The exposed site on this target poses a mixed chemical problem: a flat aromatic tryptophan, lysines and an arginine, an acidic loop residue, and strands whose backbone can hydrogen-bond. A binder has to answer all of these at once. The target is a toxin-antitoxin system TumE family protein from Spirosoma, and the binder is a nanobody. Nothing here is measured at the bench: the structures are computed, and each effect is called from how a structure prediction model rates the interface.

Target sequence: MKLRIEFIDESVLYTNEYITSTIRKYAFQWQTASDSWLVRWDNVPHFPKIASFPHHRHDYRTGQEVVTDSFDVVLIDVLIYIGDQLQKA

Starting nanobody: QVQLVESGGGLVQAGGSLRLSCAASRSISSIYNVGWYRQAPGKQRELVADITKSGRTNYADSVKGRFTIARDNAKNTAYLQMNSLKPEDTAVYYCNAYPSKDPLDELWGQGTQVTVSS

In the starting model, the binder's CDR3 does much of the work. K101 pairs with the target's D35, D102 with K2, and E106 with R40, while P103 and L104 lie over the target's strands. N33 in CDR1 and Y98 in CDR3 both rest against the target's W37.

Problem: P103, in the middle of the binder's CDR3, lies against the target's Y14, T15, N16, A27 and Q29, and its backbone hydrogen-bonds to R40. Would P103->L disrupt binding to the target?

Solution: Yes, binding is predicted to be disrupted, by a large margin, and the start remains the running best. The model finds no dependable placement for this variant, so there are no new contacts to read. Leucine is also greasy, but it lacks proline's compact, rigid ring, which may be what fits here.

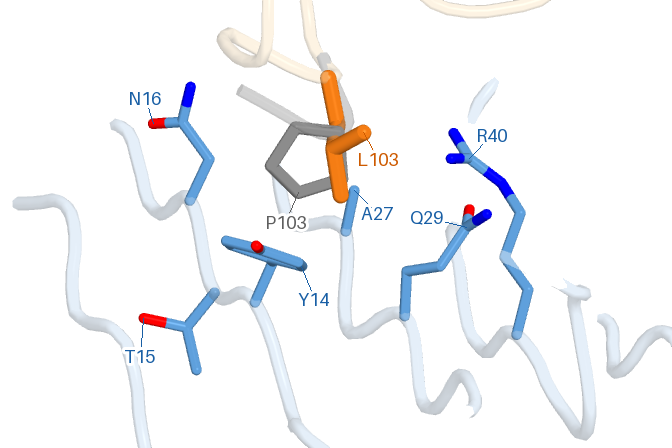
Close-up of P103->L, with the old side chain in gray, the new one in orange and the target's Y14, T15, N16, A27, Q29 and R40 in blue. Each close-up shows one of several predicted models, with close polar atoms joined by dashes; the text counts only contacts that most of the models share.

Problem: N33, in the binder's CDR1, sits against the target's W37. Is this binder improved by N33->H?

Solution: It appears so; the predicted gain is large, and this variant becomes the running best. H33 still covers W37. Elsewhere, L47's backbone now hydrogen-bonds to the target's E65, and N58 settles against G63. The likely reason is that histidine's flat ring suits a tryptophan better than asparagine's small polar group.

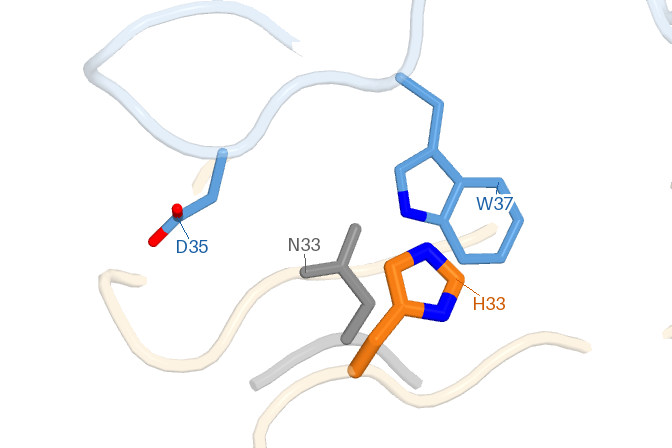
Close-up of N33->H beside the target's D35 and W37.

Problem: I31, at the start of CDR1, has no lasting contact with the target. Would swapping the running best for the I31->F variant improve our hit against the target?

Solution: No, it's predicted to be a lateral change, and the running best stays. F31 makes no lasting contact either, so a bigger aromatic side chain probably has nothing to act on here.

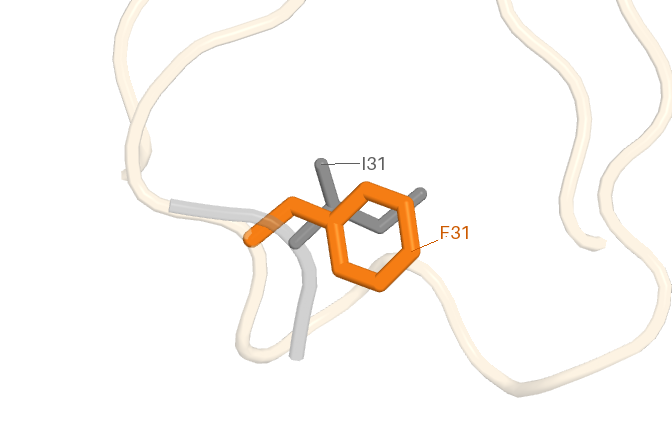
Close-up of I31->F, where no target residue is close enough to be drawn.

Problem: Four swaps come together: Y32->K, R56->F, D102->A and L104->Q. Y32 only grazes the target's D35. R56, in CDR2, hydrogen-bonds to S34 and S36. D102 forms a salt bridge with K2 and a hydrogen bond with N16, and L104 covers N16, K25, Y26 and A27. Would this set disrupt binding?

Solution: Yes, the model expects a severe loss, and the running best is kept. It offers no reliable pose. Alanine cannot replace D102's charge opposite K2, which may contribute, but the four swaps cannot be separated.

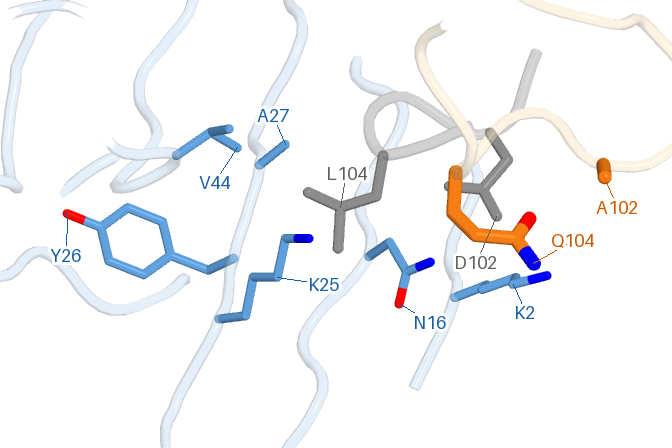
L104->Q and D102->A laid onto the earlier design's pose, near the target's K2, N16, K25, Y26, A27 and V44.

Problem: The next variant combines Y32->S, D50->N, N58->K and K101->T. Y32 and D50 have only slight contact, with the target's D35 and W37 respectively. N58's side chain hydrogen-bonds to the backbone of G63, and K101 touches Y14 and forms a salt bridge with D35. Is this binder improved by the set?

Solution: It appears not; predicted binding worsens greatly, and the running best holds. K58 now bonds to the backbone of Y60, and T101 keeps only its contact with Y14. T52 and S54 pick up hydrogen bonds around S34 and D35. Losing K101's charge opposite D35 is a plausible cause, though not an isolated one.

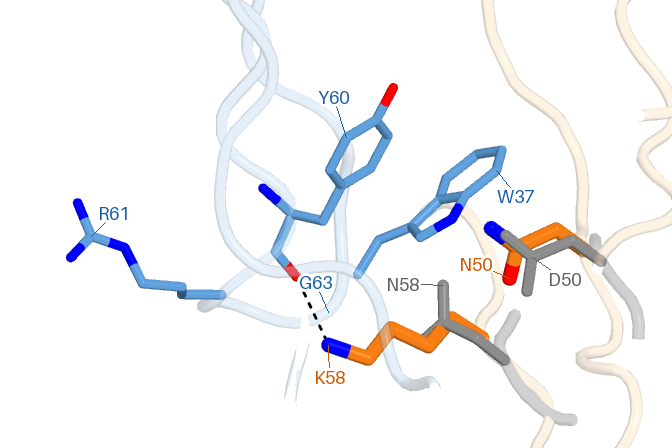
Close-up of N58->K and D50->N, near the target's W37, Y60, R61 and G63.

Problem: Here Y32->F, H33->N, Y98->L and K101->R go in together. H33 and Y98 both rest on the target's W37, Y32 skims D35, and K101 pairs with D35 and hydrogen-bonds to Y14. Would swapping the running best for this variant improve our hit?

Solution: No, a large setback is predicted, so the running best stands. Yet all four positions keep their main partners, and R101 retains both the salt bridge and the hydrogen bond. E106 trades its hydrogen bond with H46 for a salt bridge with R40. Undoing the earlier gain at position 33 probably explains part of the loss.

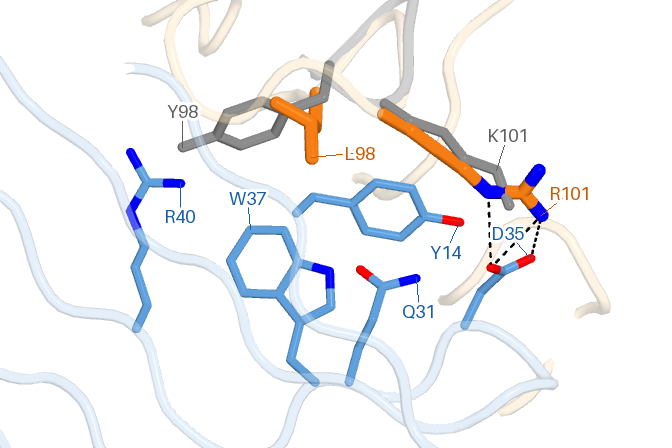
Close-up of K101->R and Y98->L, near the target's Y14, Q31, D35, W37 and R40.

Problem: This variant carries R56->K, Y98->R, P103->S and L104->E. They replace, in order, hydrogen bonds to the target's S34 and S36, an aromatic contact with W37, the proline lying over Y14 to Q29, and the leucine over N16, K25, Y26 and A27. Would the set disrupt binding?

Solution: Yes, drastically, by the model's estimate, and the running best does not change. No trustworthy arrangement emerges. Polar side chains now stand where P103 and L104 offered greasy surface, a likely but unseparated cause.

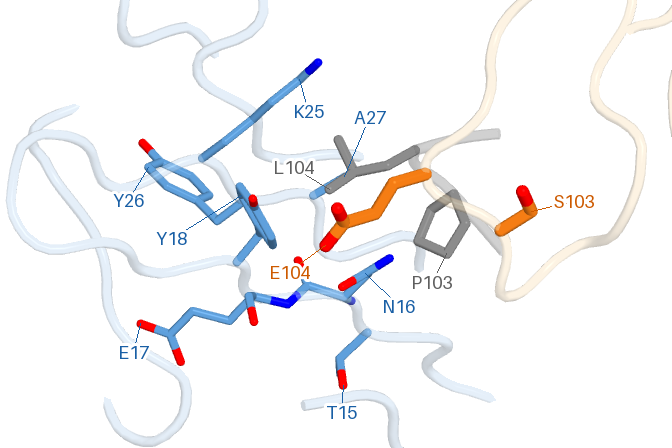
P103->S and L104->E laid onto the earlier design's pose, near the target's T15, N16, E17, Y18, K25, Y26 and A27.

Problem: D50->F, R56->Q, K101->M and P103->Y arrive as a group. D50 hardly meets the target's W37, R56 bonds to S34 and S36, K101 pairs with D35, and P103 covers the strand residues from Y14 to Q29. Is this binder improved by them?

Solution: It appears not; binding is predicted to be far worse, and the running best is retained. The model cannot place the variant with any assurance. Methionine has no charge to offer D35, which may matter, but the group hides each swap's share.

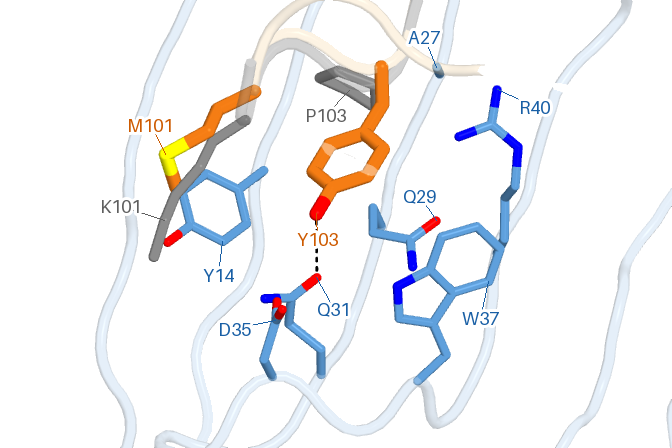
Close-up of P103->Y and K101->M, near the target's Y14, A27, Q29, Q31, D35, W37 and R40.

Problem: Now take Y32->F, S54->I, Y98->F and E106->N. Y32 and S54 make only slight contact, with the target's D35 and S34. Y98 lies on W37, and E106 hydrogen-bonds to H46. Would swapping the running best for this variant improve our hit?

Solution: No, the prediction is a heavy setback, and the running best remains. F98 still covers W37 and also reaches R40, while N106 merely brushes R40. H33 gains a hydrogen bond to W37, but T52 loses its contact with D35. The missing E106 bond to H46 may contribute; the set cannot say how much.

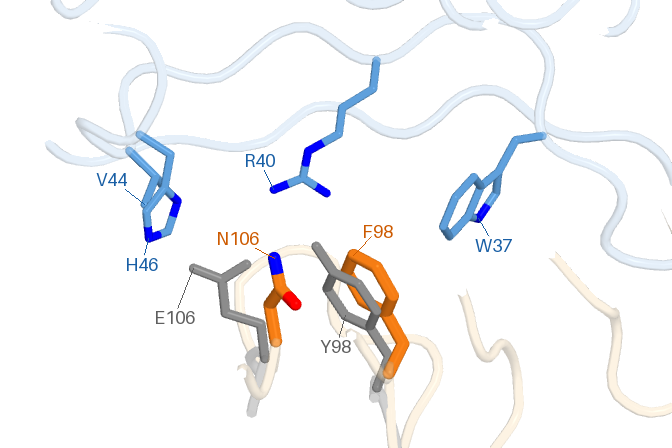
Close-up of Y98->F and E106->N, near the target's W37, R40, V44 and H46.

Problem: I31->Y, Y32->F, H33->N and L104->M are tried together. I31 touches nothing lastingly, Y32 skims the target's D35, H33 rests on W37, and L104 covers N16, K25, Y26 and A27. Would these swaps disrupt binding?

Solution: Yes, a large loss is predicted, and the running best carries on. There is no dependable pose to interpret. Returning position 33 to asparagine likely hurts, as it reverses a swap that helped by itself; the effect of methionine stays unknown.

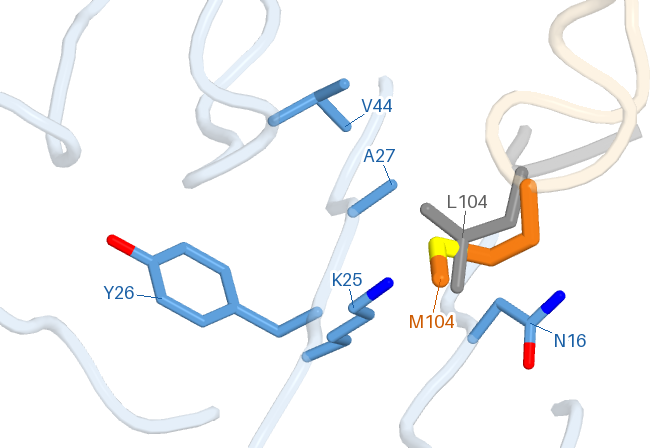
Close-up of L104->M, near the target's N16, K25, Y26, A27 and V44.

Problem: H33 lies against the target's W37. Is this binder improved by H33->I, made alone?

Solution: It appears not; binding is predicted to worsen plainly, and the running best keeps H33. I33 still meets W37, and Y32 and W108 gain hydrogen bonds to D35 and H46. However, N58 loses its hold on G63, and T52 its contact with D35. Isoleucine is greasy but not aromatic, so a ring may be what W37 prefers.

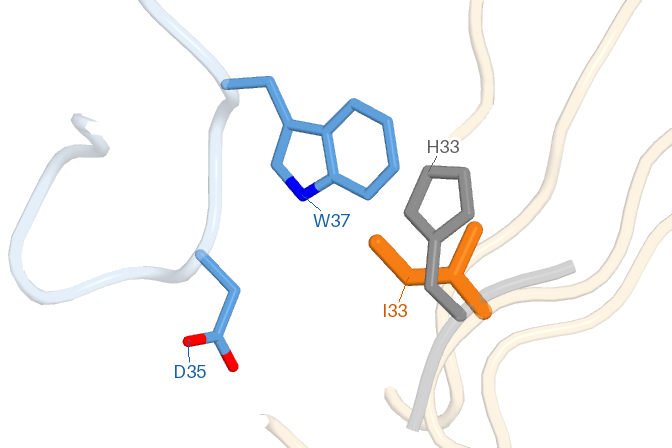
Close-up of H33->I beside the target's D35 and W37.

Problem: Y32->F, S54->G, R56->V and K101->R form the next set. Y32 and S54 barely reach the target, R56 hydrogen-bonds to S34 and S36, and K101 pairs with D35 and bonds to Y14. Would swapping the running best for this variant improve our hit?

Solution: Yes, a clear improvement is predicted, and all four swaps carry forward in a new running best. R101 keeps the salt bridge and the hydrogen bond. V56 only brushes S34 and S36, and G54 makes no lasting contact. The contacts show losses rather than gains, so they don't explain the result, and no single swap can take the credit.

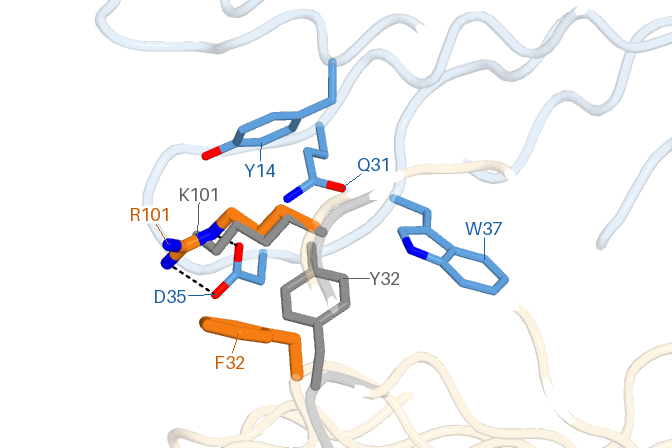
Close-up of K101->R and Y32->F, near the target's Y14, Q31, D35 and W37.

Problem: On that new background come H33->P, T52->V, Y98->L and E106->D. H33 and Y98 cover the target's W37, T52 sits against D35, and E106 hydrogen-bonds to H46. Would the set disrupt binding?

Solution: Yes, profoundly, according to the model, so the running best is unchanged. No credible placement results. Two rings over W37 are exchanged for non-aromatic side chains, a probable factor among four.

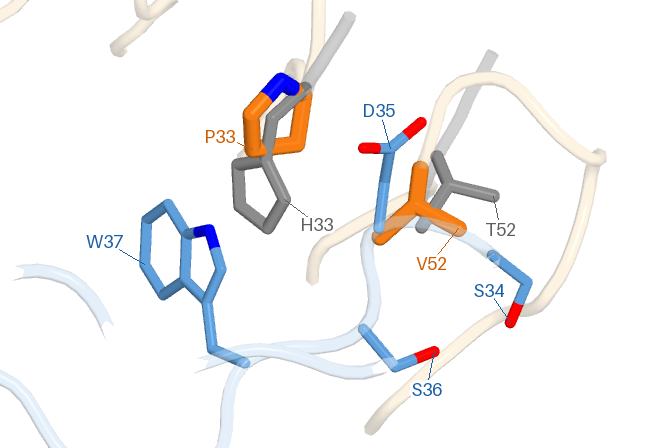
H33->P and T52->V laid onto the earlier design's pose, near the target's S34, D35, S36 and W37.

Problem: L104, in CDR3, nestles against the target's N16, K25, Y26 and A27. Is this binder improved by L104->Y alone?

Solution: It appears not; predicted binding falls sharply, and the running best keeps its leucine. The model gives no firm pose. Tyrosine is larger and carries a polar hydroxyl, so it may not fit where leucine does.

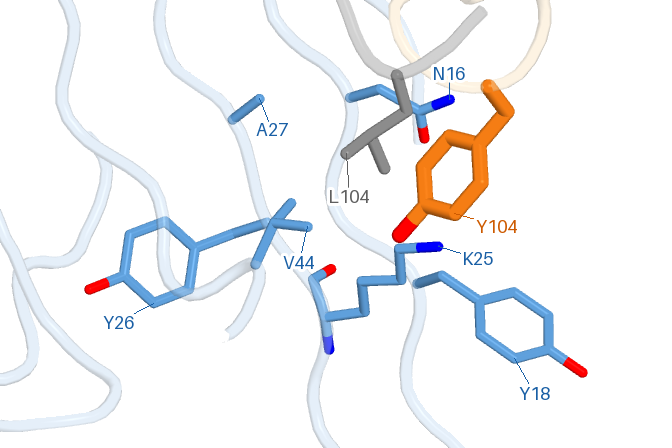
L104->Y laid onto the earlier design's pose, near the target's N16, Y18, K25, Y26, A27 and V44.

Problem: N58, in CDR2, hydrogen-bonds through its side chain to the backbone of the target's G63 and rests against that residue. Would swapping the running best for the N58->L variant improve our hit?

Solution: No, a major setback is predicted, and N58 stays in the running best. The binder adopts a different pose, with L58 against P48. Leucine's side chain cannot hydrogen-bond, so the link to G63 is probably missed.

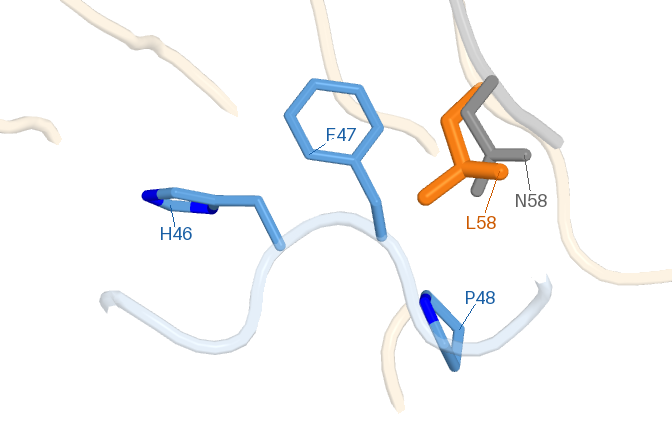
N58->L with the old binder laid onto the new pose, near the target's H46, F47 and P48.

Problem: H33->E, T52->M, D102->R and L104->F come as one variant. H33 covers the target's W37, T52 touches D35, D102 forms a salt bridge with K2 and bonds to N16, and L104 lies over N16, K25, Y26 and A27. Would it disrupt binding?

Solution: Yes, the predicted damage is large, and the running best is untouched. Again the model cannot settle the complex. Arginine at 102 would put positive charge where K2 is already positive, a likely cost, though one of several.

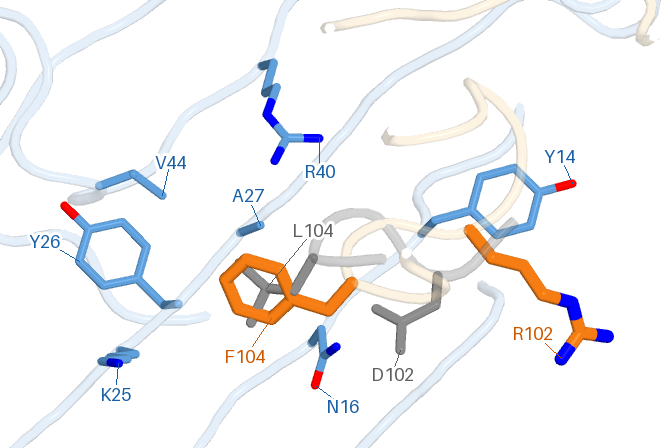
Close-up of L104->F and D102->R, near the target's Y14, N16, K25, Y26, A27, R40 and V44.

Problem: N58->D, Y59->L, D102->E and P103->Y are combined. N58 holds the target's G63, Y59 lightly meets G63 and Q64, D102 pairs with K2, and P103 covers Y14 to Q29. Is this binder improved by the set?

Solution: It appears not; binding is expected to be much weaker, and the running best persists. No pose can be relied on. Tyrosine is far bulkier than proline and may not fit at 103, but the set leaves this unproven.

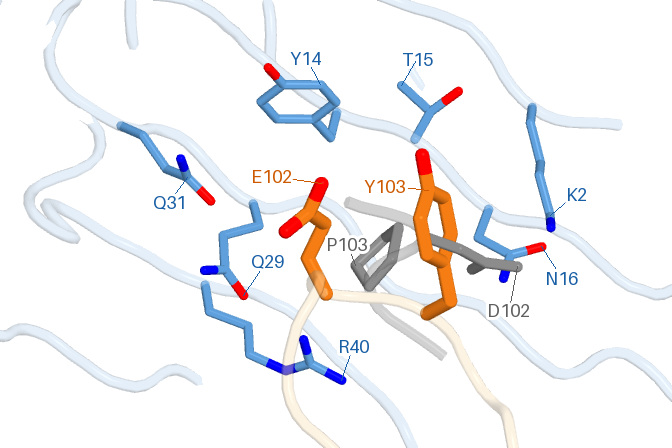
Close-up of P103->Y and D102->E, near the target's K2, Y14, T15, N16, Q29, Q31 and R40.

Problem: P103 still spans the target's Y14, T15, N16, A27 and Q29, with its backbone bonded to R40. Would swapping the running best for the P103->A variant improve our hit?

Solution: No, another large setback is predicted, and the running best keeps P103. A103 retains the backbone bond to R40 but loses the side-chain contacts. The pose shifts: F32 moves onto W37, while framework contacts to K49, F47 and Y60 disappear. Alanine is probably too small to fill proline's place.

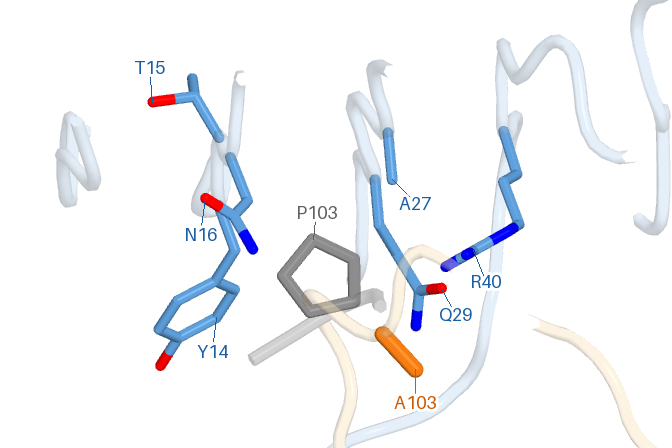
Close-up of P103->A, near the target's Y14, T15, N16, A27, Q29 and R40.

The overall best is therefore the variant with F32, G54, V56 and R101 added to H33. The model rates it far above the start.

Final nanobody: QVQLVESGGGLVQAGGSLRLSCAASRSISSIFHVGWYRQAPGKQRELVADITKGGVTNYADSVKGRFTIARDNAKNTAYLQMNSLKPEDTAVYYCNAYPSRDPLDELWGQGTQVTVSS

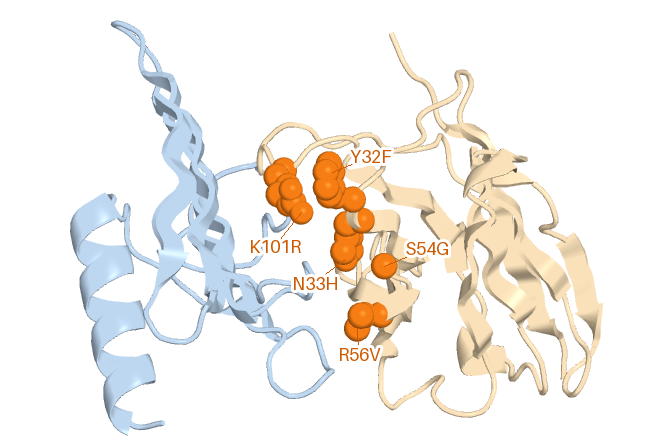
The whole final complex, with the target in pale blue, the binder in pale orange and the side chains that differ from the start as orange spheres.

What does this target want from a binder? The predictions favor a CDR3 that keeps P103 and L104 over the strands. Leucine and alanine each fail at 103 when tried alone, as does tyrosine at 104; other replacements there fail only within groups. Opposite W37, they favor histidine at 33 over both asparagine and isoleucine. At 58, they favor asparagine, which reaches G63, over leucine.

Charge advice is more tentative. A positive side chain at 101 suits D35, and both lysine and arginine keep that salt bridge. An acid at 102 suits K2, but every swap there comes in a group, even the one that keeps the charge. The same doubt covers Y98 and E106, which are best left alone until tested singly. Position 31 tolerates phenylalanine without benefit, and F32, G54 and V56 are favored only as part of their set.